User: The target is a Bacillus family 2 glycosyl transferase, possibly a single domain of it: MDIKKTITSLENLSQESLAFGEKFILIVEHKQINFEFFLNLKSTSDALLVLGSGAIDPKKHSLPVFHRHSWADEIACSSIFYNDPTLYLGNINIGWGQGDEEHFYLETISNIVIKIADILKIKPEKTTFYGSSAGGYTSLFLSGLFKGSTALVNNPQTIVYNYYQSHVLKMFEVSYKKKGLEDFPQHLRYRMNIPELYKKINYIPNIIYYQI

The starting antibody Fv, numbered sequentially along each chain, is: VH: DVQLQESGPSLVKPSQTLSLTCSVTGDSVTSGFWSWIRKFPGNRLEYMGYVTGGGIIVYNPSLKSRISITRDTSKNQYYLDLNSVTTEDTATYYCANLKKAYWGQGTLVTVSA VL: DIVLTQSPATLSVTPGNSVSLSCRASQSVGNNLHWYQQKSHESPRLLIKAASTLMSGIPSRFSGSGSGTDFTLSINSVETEDFGMYFCQQHNFPRITFGGGTKLEIK

Here is the predicted structure of the unmutated complex.
């Protein structure tokens, strides 16, 4: 309620868009889509933690959702929590950052995070993407795109279309207007398949599992 | 096999900084996560903080004004600094990898004038 | 903040009898609750991971149960080597929390 919001576009995102020492929401517009972030930035840190969310519970959460943002003060470095704008496209609880066929939201989230890290002068080797379940999937994806970074994950999905089919089929309908994998273009399957992404980019990030 | 060994002074004066080193063999500090934990007289355990393999540091909020955890990946070591100690900081200090359930032997640090 | 409350603080038992130790979490931790034993002059030893999974090398008289907020460590037919401290520990990012401990001592 009392949290500051800063609104910009991907093109206009700059140092003036960022604040230190206070928690705030950053909204970055790109292709008429709002990408929402909860930021807790620390000027004295050279490390960055980027956190994704798992499935939402519509009884407990309204969008945007930033799982674990209440624990931001326990993290010694700057932290960025991202919402999945795919969740606005329809009645789904898990979006895996898919967006739609013409606009892959996870790629835009990657571009925004990389730009923020550059503004903060934080190297990829000091950047970690954290998440559980669907947030684990998106963390594995984003760490692949930010070469040198680390994924820290709890029980991540790695192949979206192997998850519970009721969720998978609903995502295909909402994001792609497709019935499922069988009518989905082969060249876009990397969007849902971490092994295929890593083959495509010929790179595997440092991956750390948080659980025992 | 993985071994963790604490080293540092066994006696520290009040108001000084307690500094400890954990030397790790058989695994890399760039994988998993690496913790400091202490046991007080009276057998209470307290998690103090950890560093992840990717370099993310998390502190117990009760200590955040006084604690610093760092690492040196080239030496395969990680470190604890606890500032402004008092006699209440007297404890056995452990380094640990909780994911693999490996603990150092512990080192008793006494804070006394 | 996740607080782990162990009860009783001290449990006196005659060897051969069975006991149960309680750990209660202030909010759900799913099955991410772990049990440690610490004997005098030793480092903690993981007994049970993920509420109920017995670690390799731990005697079968130890067992764990529970989920969510309510967890129990059971020891059937306590042996003299079982006396010492027992801790529960939760492991949810970003924080690690230990319970206050239960001292198991000879009656």
């Amino acid at each position: 309620m009392d949290i500051k919001k800063t609104i910009t576009s991907l093109e206009n995102l700059s140092q003036e868009s960022l604040a230190f020492g206070e928690k705030f929401i950053l909204i970055v517009e790109h292709k008429q889509i709002n990408f929402e972030f909860f930021l807790n930035l620390k000027s004295t840190s050279d490390a960055l933690l980027v956190l994704g969310s798992g499935a939402i519970d519509p009884k407990k959460h309204s969008l945007p959702v930033f799982h674990r943002h209440s624990w931001a003060d326990e993290i010694a470095c700057s932290s960025i929590f991202y919402n999945d704008p795919t969740l606005y496209l329809g009645n789904i609880n898990i979006g895996w950052g898919q967006g739609d066929e013409e606009h892959f939201y996870l790629e835009t989230i990657s571009n925004i995070v990389i730009k923020i890290a550059d503004i903060l002068k934080i190297k990829p080797e000091k950047t970690t993407f954290y998440g559980s379940s669907a947030g684990g999937y998106t963390s594995l994806f984003l760490s692949g795109l930010f070469k040198g970074s680390t994924a820290l994950v709890n029980n991540p999905q790695t192949i979206v279309y192997n998850y519970y089919q009721s969720h998978v089929l609903k995502m295909f309908e909402v994001s792609y207007k497709k019935k499922g994998l069988e009518d989905f273009p082969q060249h876009l399957r990397y969007r849902m398949n971490i092994p295929e992404l890593y083959k495509k980019i010929n790179y595997i990030p440092n991956i750390i599992y948080y659980q025992i | 096999d993985v071994q963790l060994q604490e080293s540092g002074p066994s006696l520290v004066k009040p108001s000084q900084t307690l500094s400890l080193t954990c030397s790790v063999t058989g695994d890399s500090v760039t994988s998993g996560f690496w913790s400091w934990i202490r046991k007080f007289p009276g057998n209470r355990l307290e998690y103090m903080g950890y560093v992840t393999g990717g370099g993310i540091i998390v502190y117990n909020p009760s200590l955040k004004s006084r604690i610093s955890i760092t690492r040196d990946t080239s030496k395969n070591q990680y470190y604890l600094d606890l500032n402004s100690v008092t006699t209440e900081d007297t404890a056995t200090y452990y380094c640990a990898n909780l994911k693999k359930a490996y603990w150092g032997q512990g080192t008793l640090v006494t804070v006394s004038a | 903040d996740i607080v782990l409350t162990q009860s009783p603080a001290t449990l006196s038992v005659t060897p051969g009898n069975s006991v149960s130790l309680s750990c209660r979490a202030s909010q759900s931790v799913g099955n991410n609750l772990h049990w440690y034993q610490q004997k005098s002059h030793e480092s903690p030893r993981l007994l049970i991971k993920a509420a109920s999974t017995l670690m390799s090398g731990i005697p079968s008289r130890f067992s764990g149960s529970g989920s969510g907020t309510d967890f129990t460590l059971s020891i059937n037919s306590v042996e003299t080597e079982d006396f010492g401290m027992y801790f529960c520990q939760q492991h949810n990012f970003p924080r690690i929390t230990f319970g206050g401990g239960t001292k198991l001592e000879i009656k």

Every structure and binding outcome here is computed rather than measured.

Would VL N92D be expected to raise or lower binding relative to the starting design?

Expert: Neither, most likely. VL N92, in CDR-L3, only grazes the target's W71 and Y210. Aspartate forms a salt bridge with target R68, but VH K99 loses its hydrogen bond to the target's Y209 backbone, which may cancel the gain.

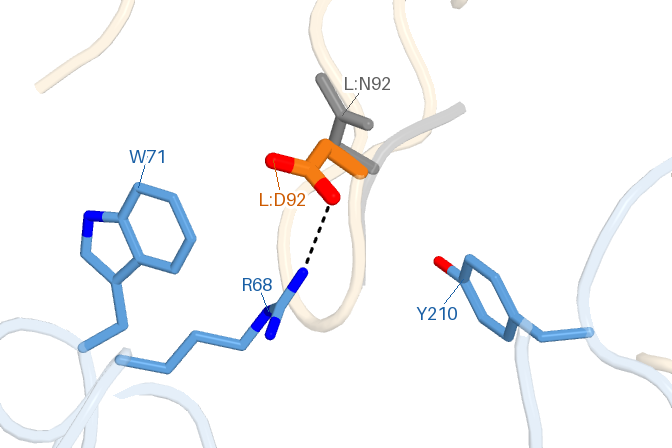
VL N92D near R68, W71 and Y210, with the old side chain gray, the new one orange and target residues blue. These views use one predicted model apiece and draw its polar contacts as dashes; the discussion ignores those that don't recur across predictions.

User: Is the VL N92Y candidate an improvement?

Expert: Yes, a predicted improvement, and it becomes the running best. Tyrosine rests against the target's R68 and W71, while VH F33 gains contact with I208. A broad ring probably suits the flat faces of arginine and tryptophan better than a short polar group does.

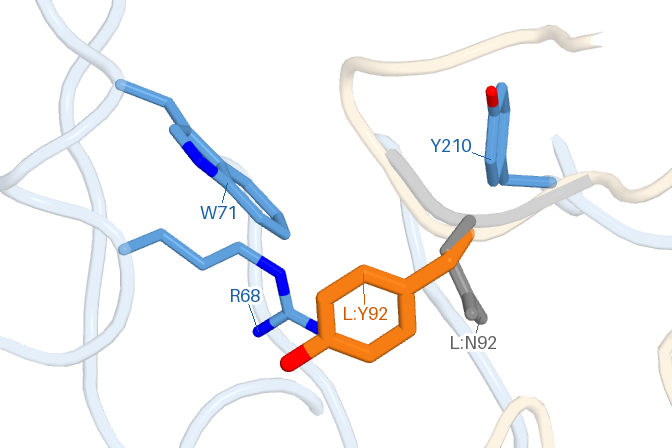
VL N92Y with target R68, W71 and Y210.

User: Does VH K99Q improve binding?

Expert: Yes, in the prediction, so it joins VL N92Y in the running best. Lysine and glutamine at this CDR-H3 position both hydrogen-bond to the target's Y209 backbone. VH Y50 gains contact with Y210, while VH F33 loses L152 and I208. That exchange doesn't clearly explain the gain, though a neutral amide may be easier to bury than a charge.

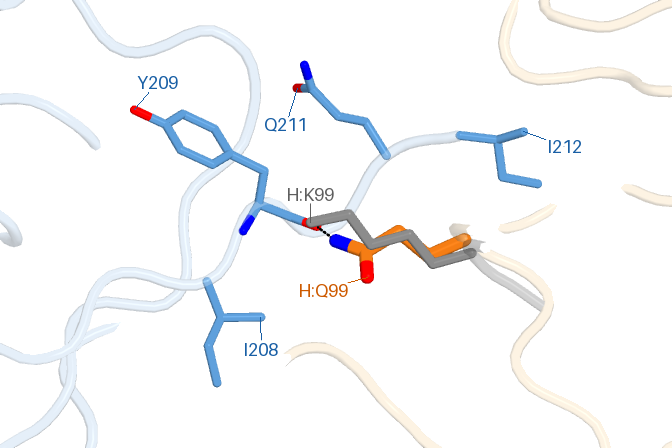
VH K99Q with target I208, Y209, Q211 and I212.

User: Does VL F93Q help or hurt?

Expert: It hurts predicted binding badly. VL F93, in CDR-L3, nestles among the target's L49, Y130, L152 and Y210, and its backbone hydrogen-bonds to R68. With glutamine, no reliable bound arrangement emerges, suggesting that this hydrophobic patch needs the ring.

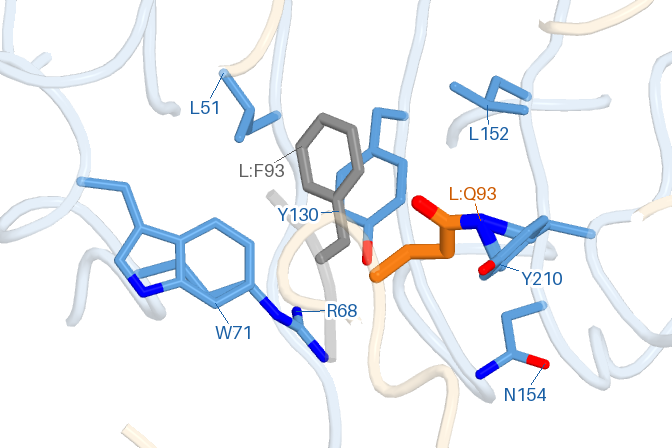
VL F93Q with target residues including R68, Y130, L152 and Y210.

User: Would VH Y59N be expected to raise or lower binding?

Expert: It would likely leave binding about the same, so the tyrosine stays. Asparagine gives up this CDR-H2 residue's contact with target A76 but keeps the backbone-to-backbone hydrogen bond with E74. The ring seems to add little.

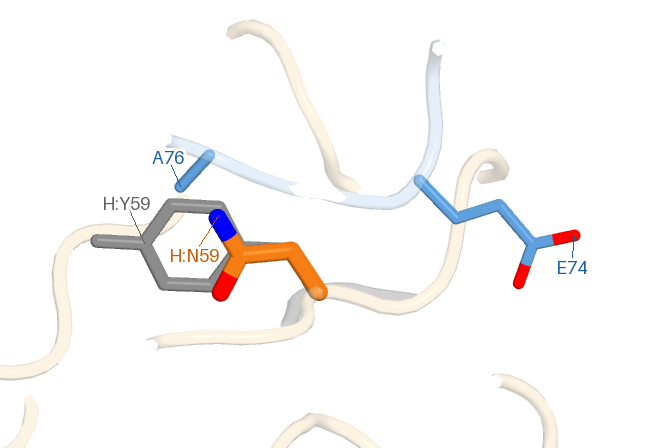
VH Y59N with target E74 and A76.

User: Is the VH F33N candidate an improvement over the running best?

Expert: No, it's predicted to be a large step backward. VH F33, in CDR-H1, lies against target Y210, and with asparagine the complex can't be modelled with confidence. A small polar side chain probably can't replace that nonpolar contact.

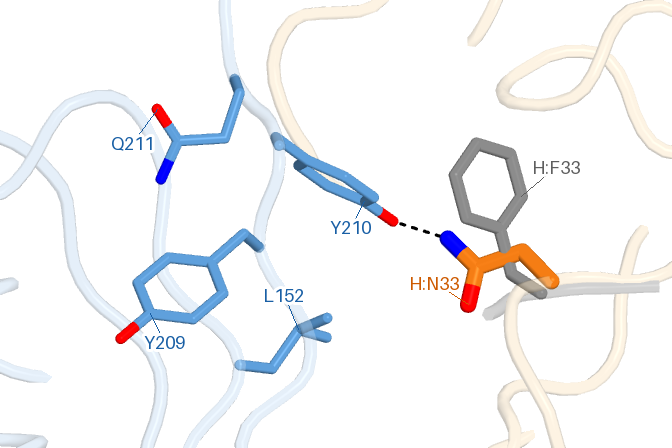
VH F33N with target L152, Y209, Y210 and Q211.

User: Does VH F33I improve binding?

Expert: Yes, computed binding improves, and the mutation is carried forward. Isoleucine keeps target Y210 and adds L152 and I208, so a branched aliphatic shape seems to fit these strand residues better than a ring. VH Q99 shifts its hydrogen bond from the backbone of Y209 to that of Y210 and settles against Y210 and Q211, while VH Y50 loses Y210.

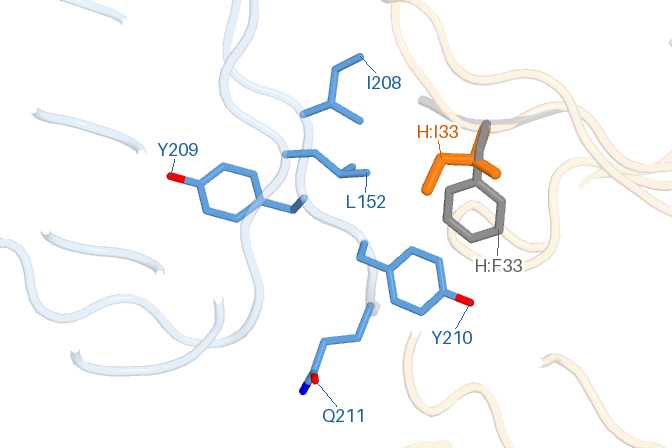
VH F33I with target L152, I208, Y209, Y210 and Q211.

User: Does going back to lysine with VH Q99K help or hurt?

Expert: It's predicted to hurt. Glutamine's hydrogen bond and close contacts disappear, and lysine only brushes the target's Y209, Q211 and I212. VH L98 and VL I96 gain contacts nearby, but VH I33 loses L152 and VH I56 loses C77. The neutral amide again appears to fit better.

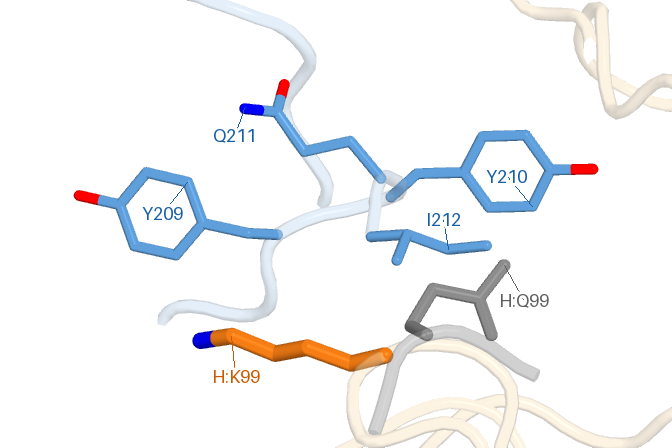
VH Q99K with target Y209, Y210, Q211 and I212.

User: Would VL F93L be expected to raise or lower binding?

Expert: Lower it sharply, most likely. Leucine still touches the target's Y130 and Y210, but loses L49, L152 and the backbone hydrogen bond to R68. Hydrophobicity alone seems insufficient: the site probably needs phenylalanine's reach and flat shape.

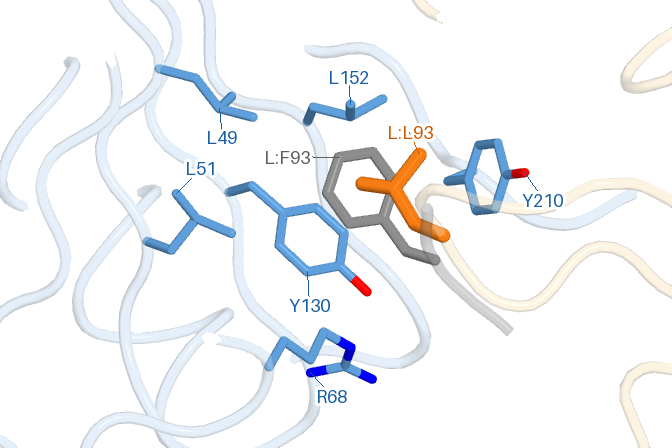
VL F93L with target residues including L49, Y130, L152 and Y210.

User: Is the VL N32G candidate an improvement?

Expert: No, it's predicted to be on par and isn't kept. Neither residue at this CDR-L1 position touches the target consistently. VH Q99 loses its hydrogen bond to the target's Y210 backbone and VL Y92 loses W71, yet the outcome hardly moves, which the contacts don't explain.

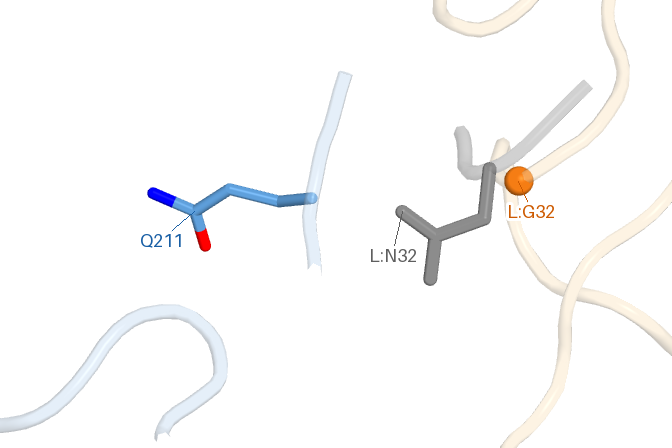
VL N32G with target Q211.

User: Does VH I57V improve binding?

Expert: No, it's roughly neutral in the prediction, so isoleucine stays. Both residues sit against target A76 and share a backbone-to-backbone hydrogen bond with it, and VH Y50 regains Y210. Isoleucine's extra carbon appears dispensable at this CDR-H2 position.

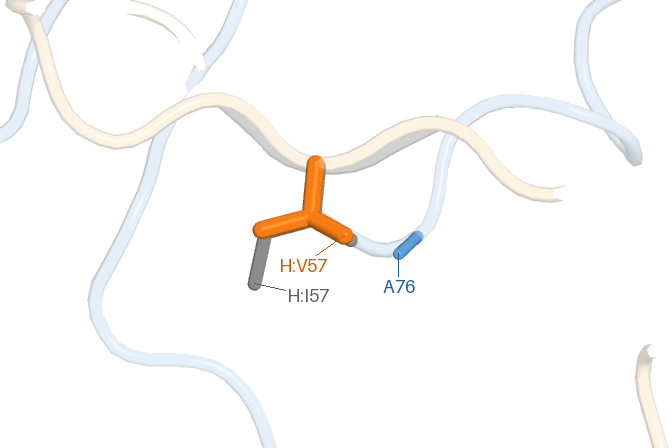
VH I57V with target A76.

User: Does VH I56Y help or hurt?

Expert: It hurts predicted binding severely. VH I56, also in CDR-H2, fits against the target's L49, C77 and T128. Tyrosine trades T128 for I75, while VH I57 loses both its hydrogen bond and its packing with A76, and VH Q99 loses packing with Y210. The bulkier ring probably pushes the loop out of place.

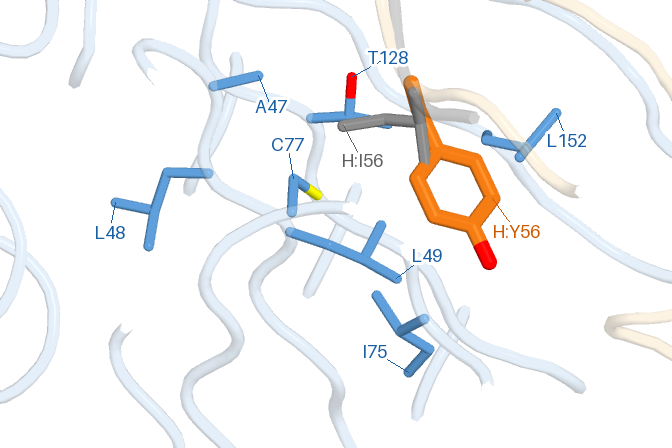
VH I56Y with target residues including L49, I75, C77 and T128.

User: Would VH Q99E be expected to raise or lower binding?

Expert: Lower it, most likely. Glutamate touches target I212 instead of Y210 and Q211, the hydrogen bond to the Y210 backbone goes, and VH I33 loses I208. Glutamate has glutamine's shape but is charged and can't donate a hydrogen bond. Since lysine also fares worse, the site seems to prefer a neutral donor.

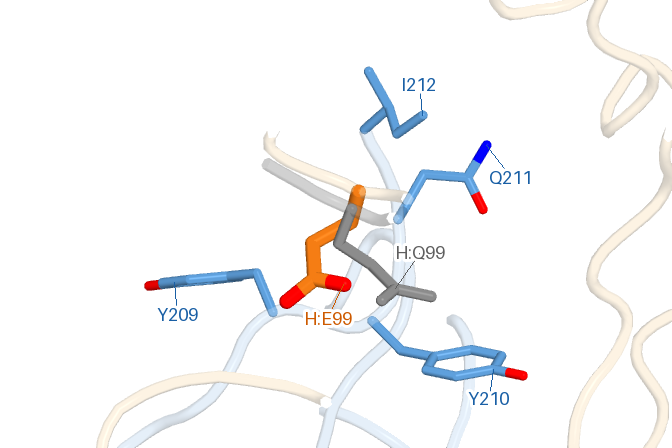
VH Q99E with target Y209, Y210, Q211 and I212.

User: Is the VH I56R candidate an improvement over the running best?

Expert: No, it's a major predicted setback. Isoleucine's fit against target L49, C77 and T128 gives way to a complex with no dependable placement. Arginine is long and charged, and this result, like tyrosine's, suggests a snug site for a compact nonpolar side chain.

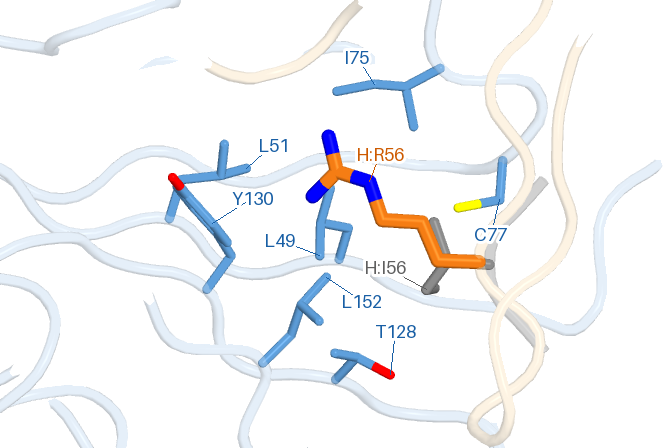
VH I56R overlaid on the running best's pose, with target residues including L49, C77 and T128.

User: Does VH G55T improve binding?

Expert: No, it makes predicted binding worse. This CDR-H2 glycine only skims target A47, whereas threonine contacts K126. VH G54 gains a backbone hydrogen bond to T128, but VH T30 loses its own to N206, VH I33 loses L152, and the VH Q99 hydrogen bond moves back from Y210 to Y209. Glycine may permit a loop shape that seats the neighbouring residues better.

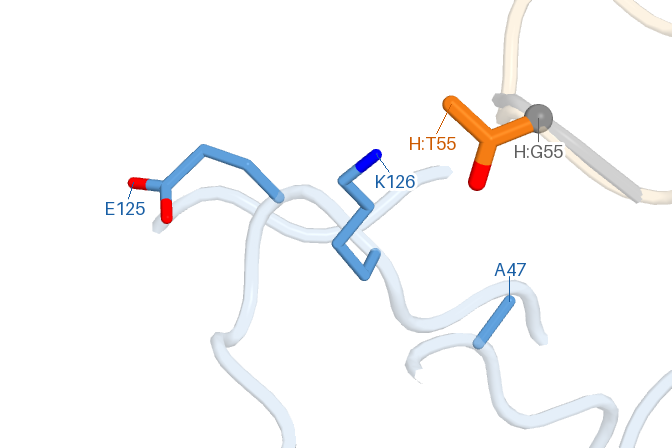
VH G55T with target A47, E125 and K126.

User: Which design comes out best, and what does this target want?

Expert: The best carries VL N92Y, VH K99Q and VH F33I. It is predicted to bind far better than the start, with a confidently modelled interface: VH: DVQLQESGPSLVKPSQTLSLTCSVTGDSVTSGIWSWIRKFPGNRLEYMGYVTGGGIIVYNPSLKSRISITRDTSKNQYYLDLNSVTTEDTATYYCANLQKAYWGQGTLVTVSA VL: DIVLTQSPATLSVTPGNSVSLSCRASQSVGNNLHWYQQKSHESPRLLIKAASTLMSGIPSRFSGSGSGTDFTLSINSVETEDFGMYFCQQHYFPRITFGGGTKLEIK

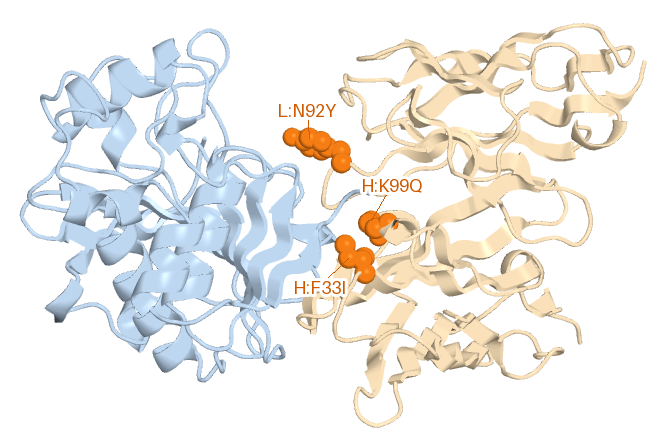
The final complex, with the target pale blue, the binder pale orange and the mutated side chains as orange spheres.

The predictions favor well-fitted nonpolar side chains on the target's strands: phenylalanine at VL 93 against L49, Y130, L152 and Y210, isoleucine at VH 33 against L152, I208 and Y210, and isoleucine at VH 56 against L49, C77 and T128. Around these, they favor tyrosine at VL 92 against R68 and W71, and neutral glutamine at VH 99 to bond with the Y210 backbone. The VL R95 salt bridge to target E74 is present in both the starting and final designs, though no mutation tests it.

VH 57, VH 59 and VL 32 tolerate the smaller residues tried, with no predicted gain. The changes to avoid, by these predictions, are glutamine or leucine at VL 93, asparagine at VH 33, bulk or charge at VH 56, either charge at VH 99, and threonine in place of VH G55.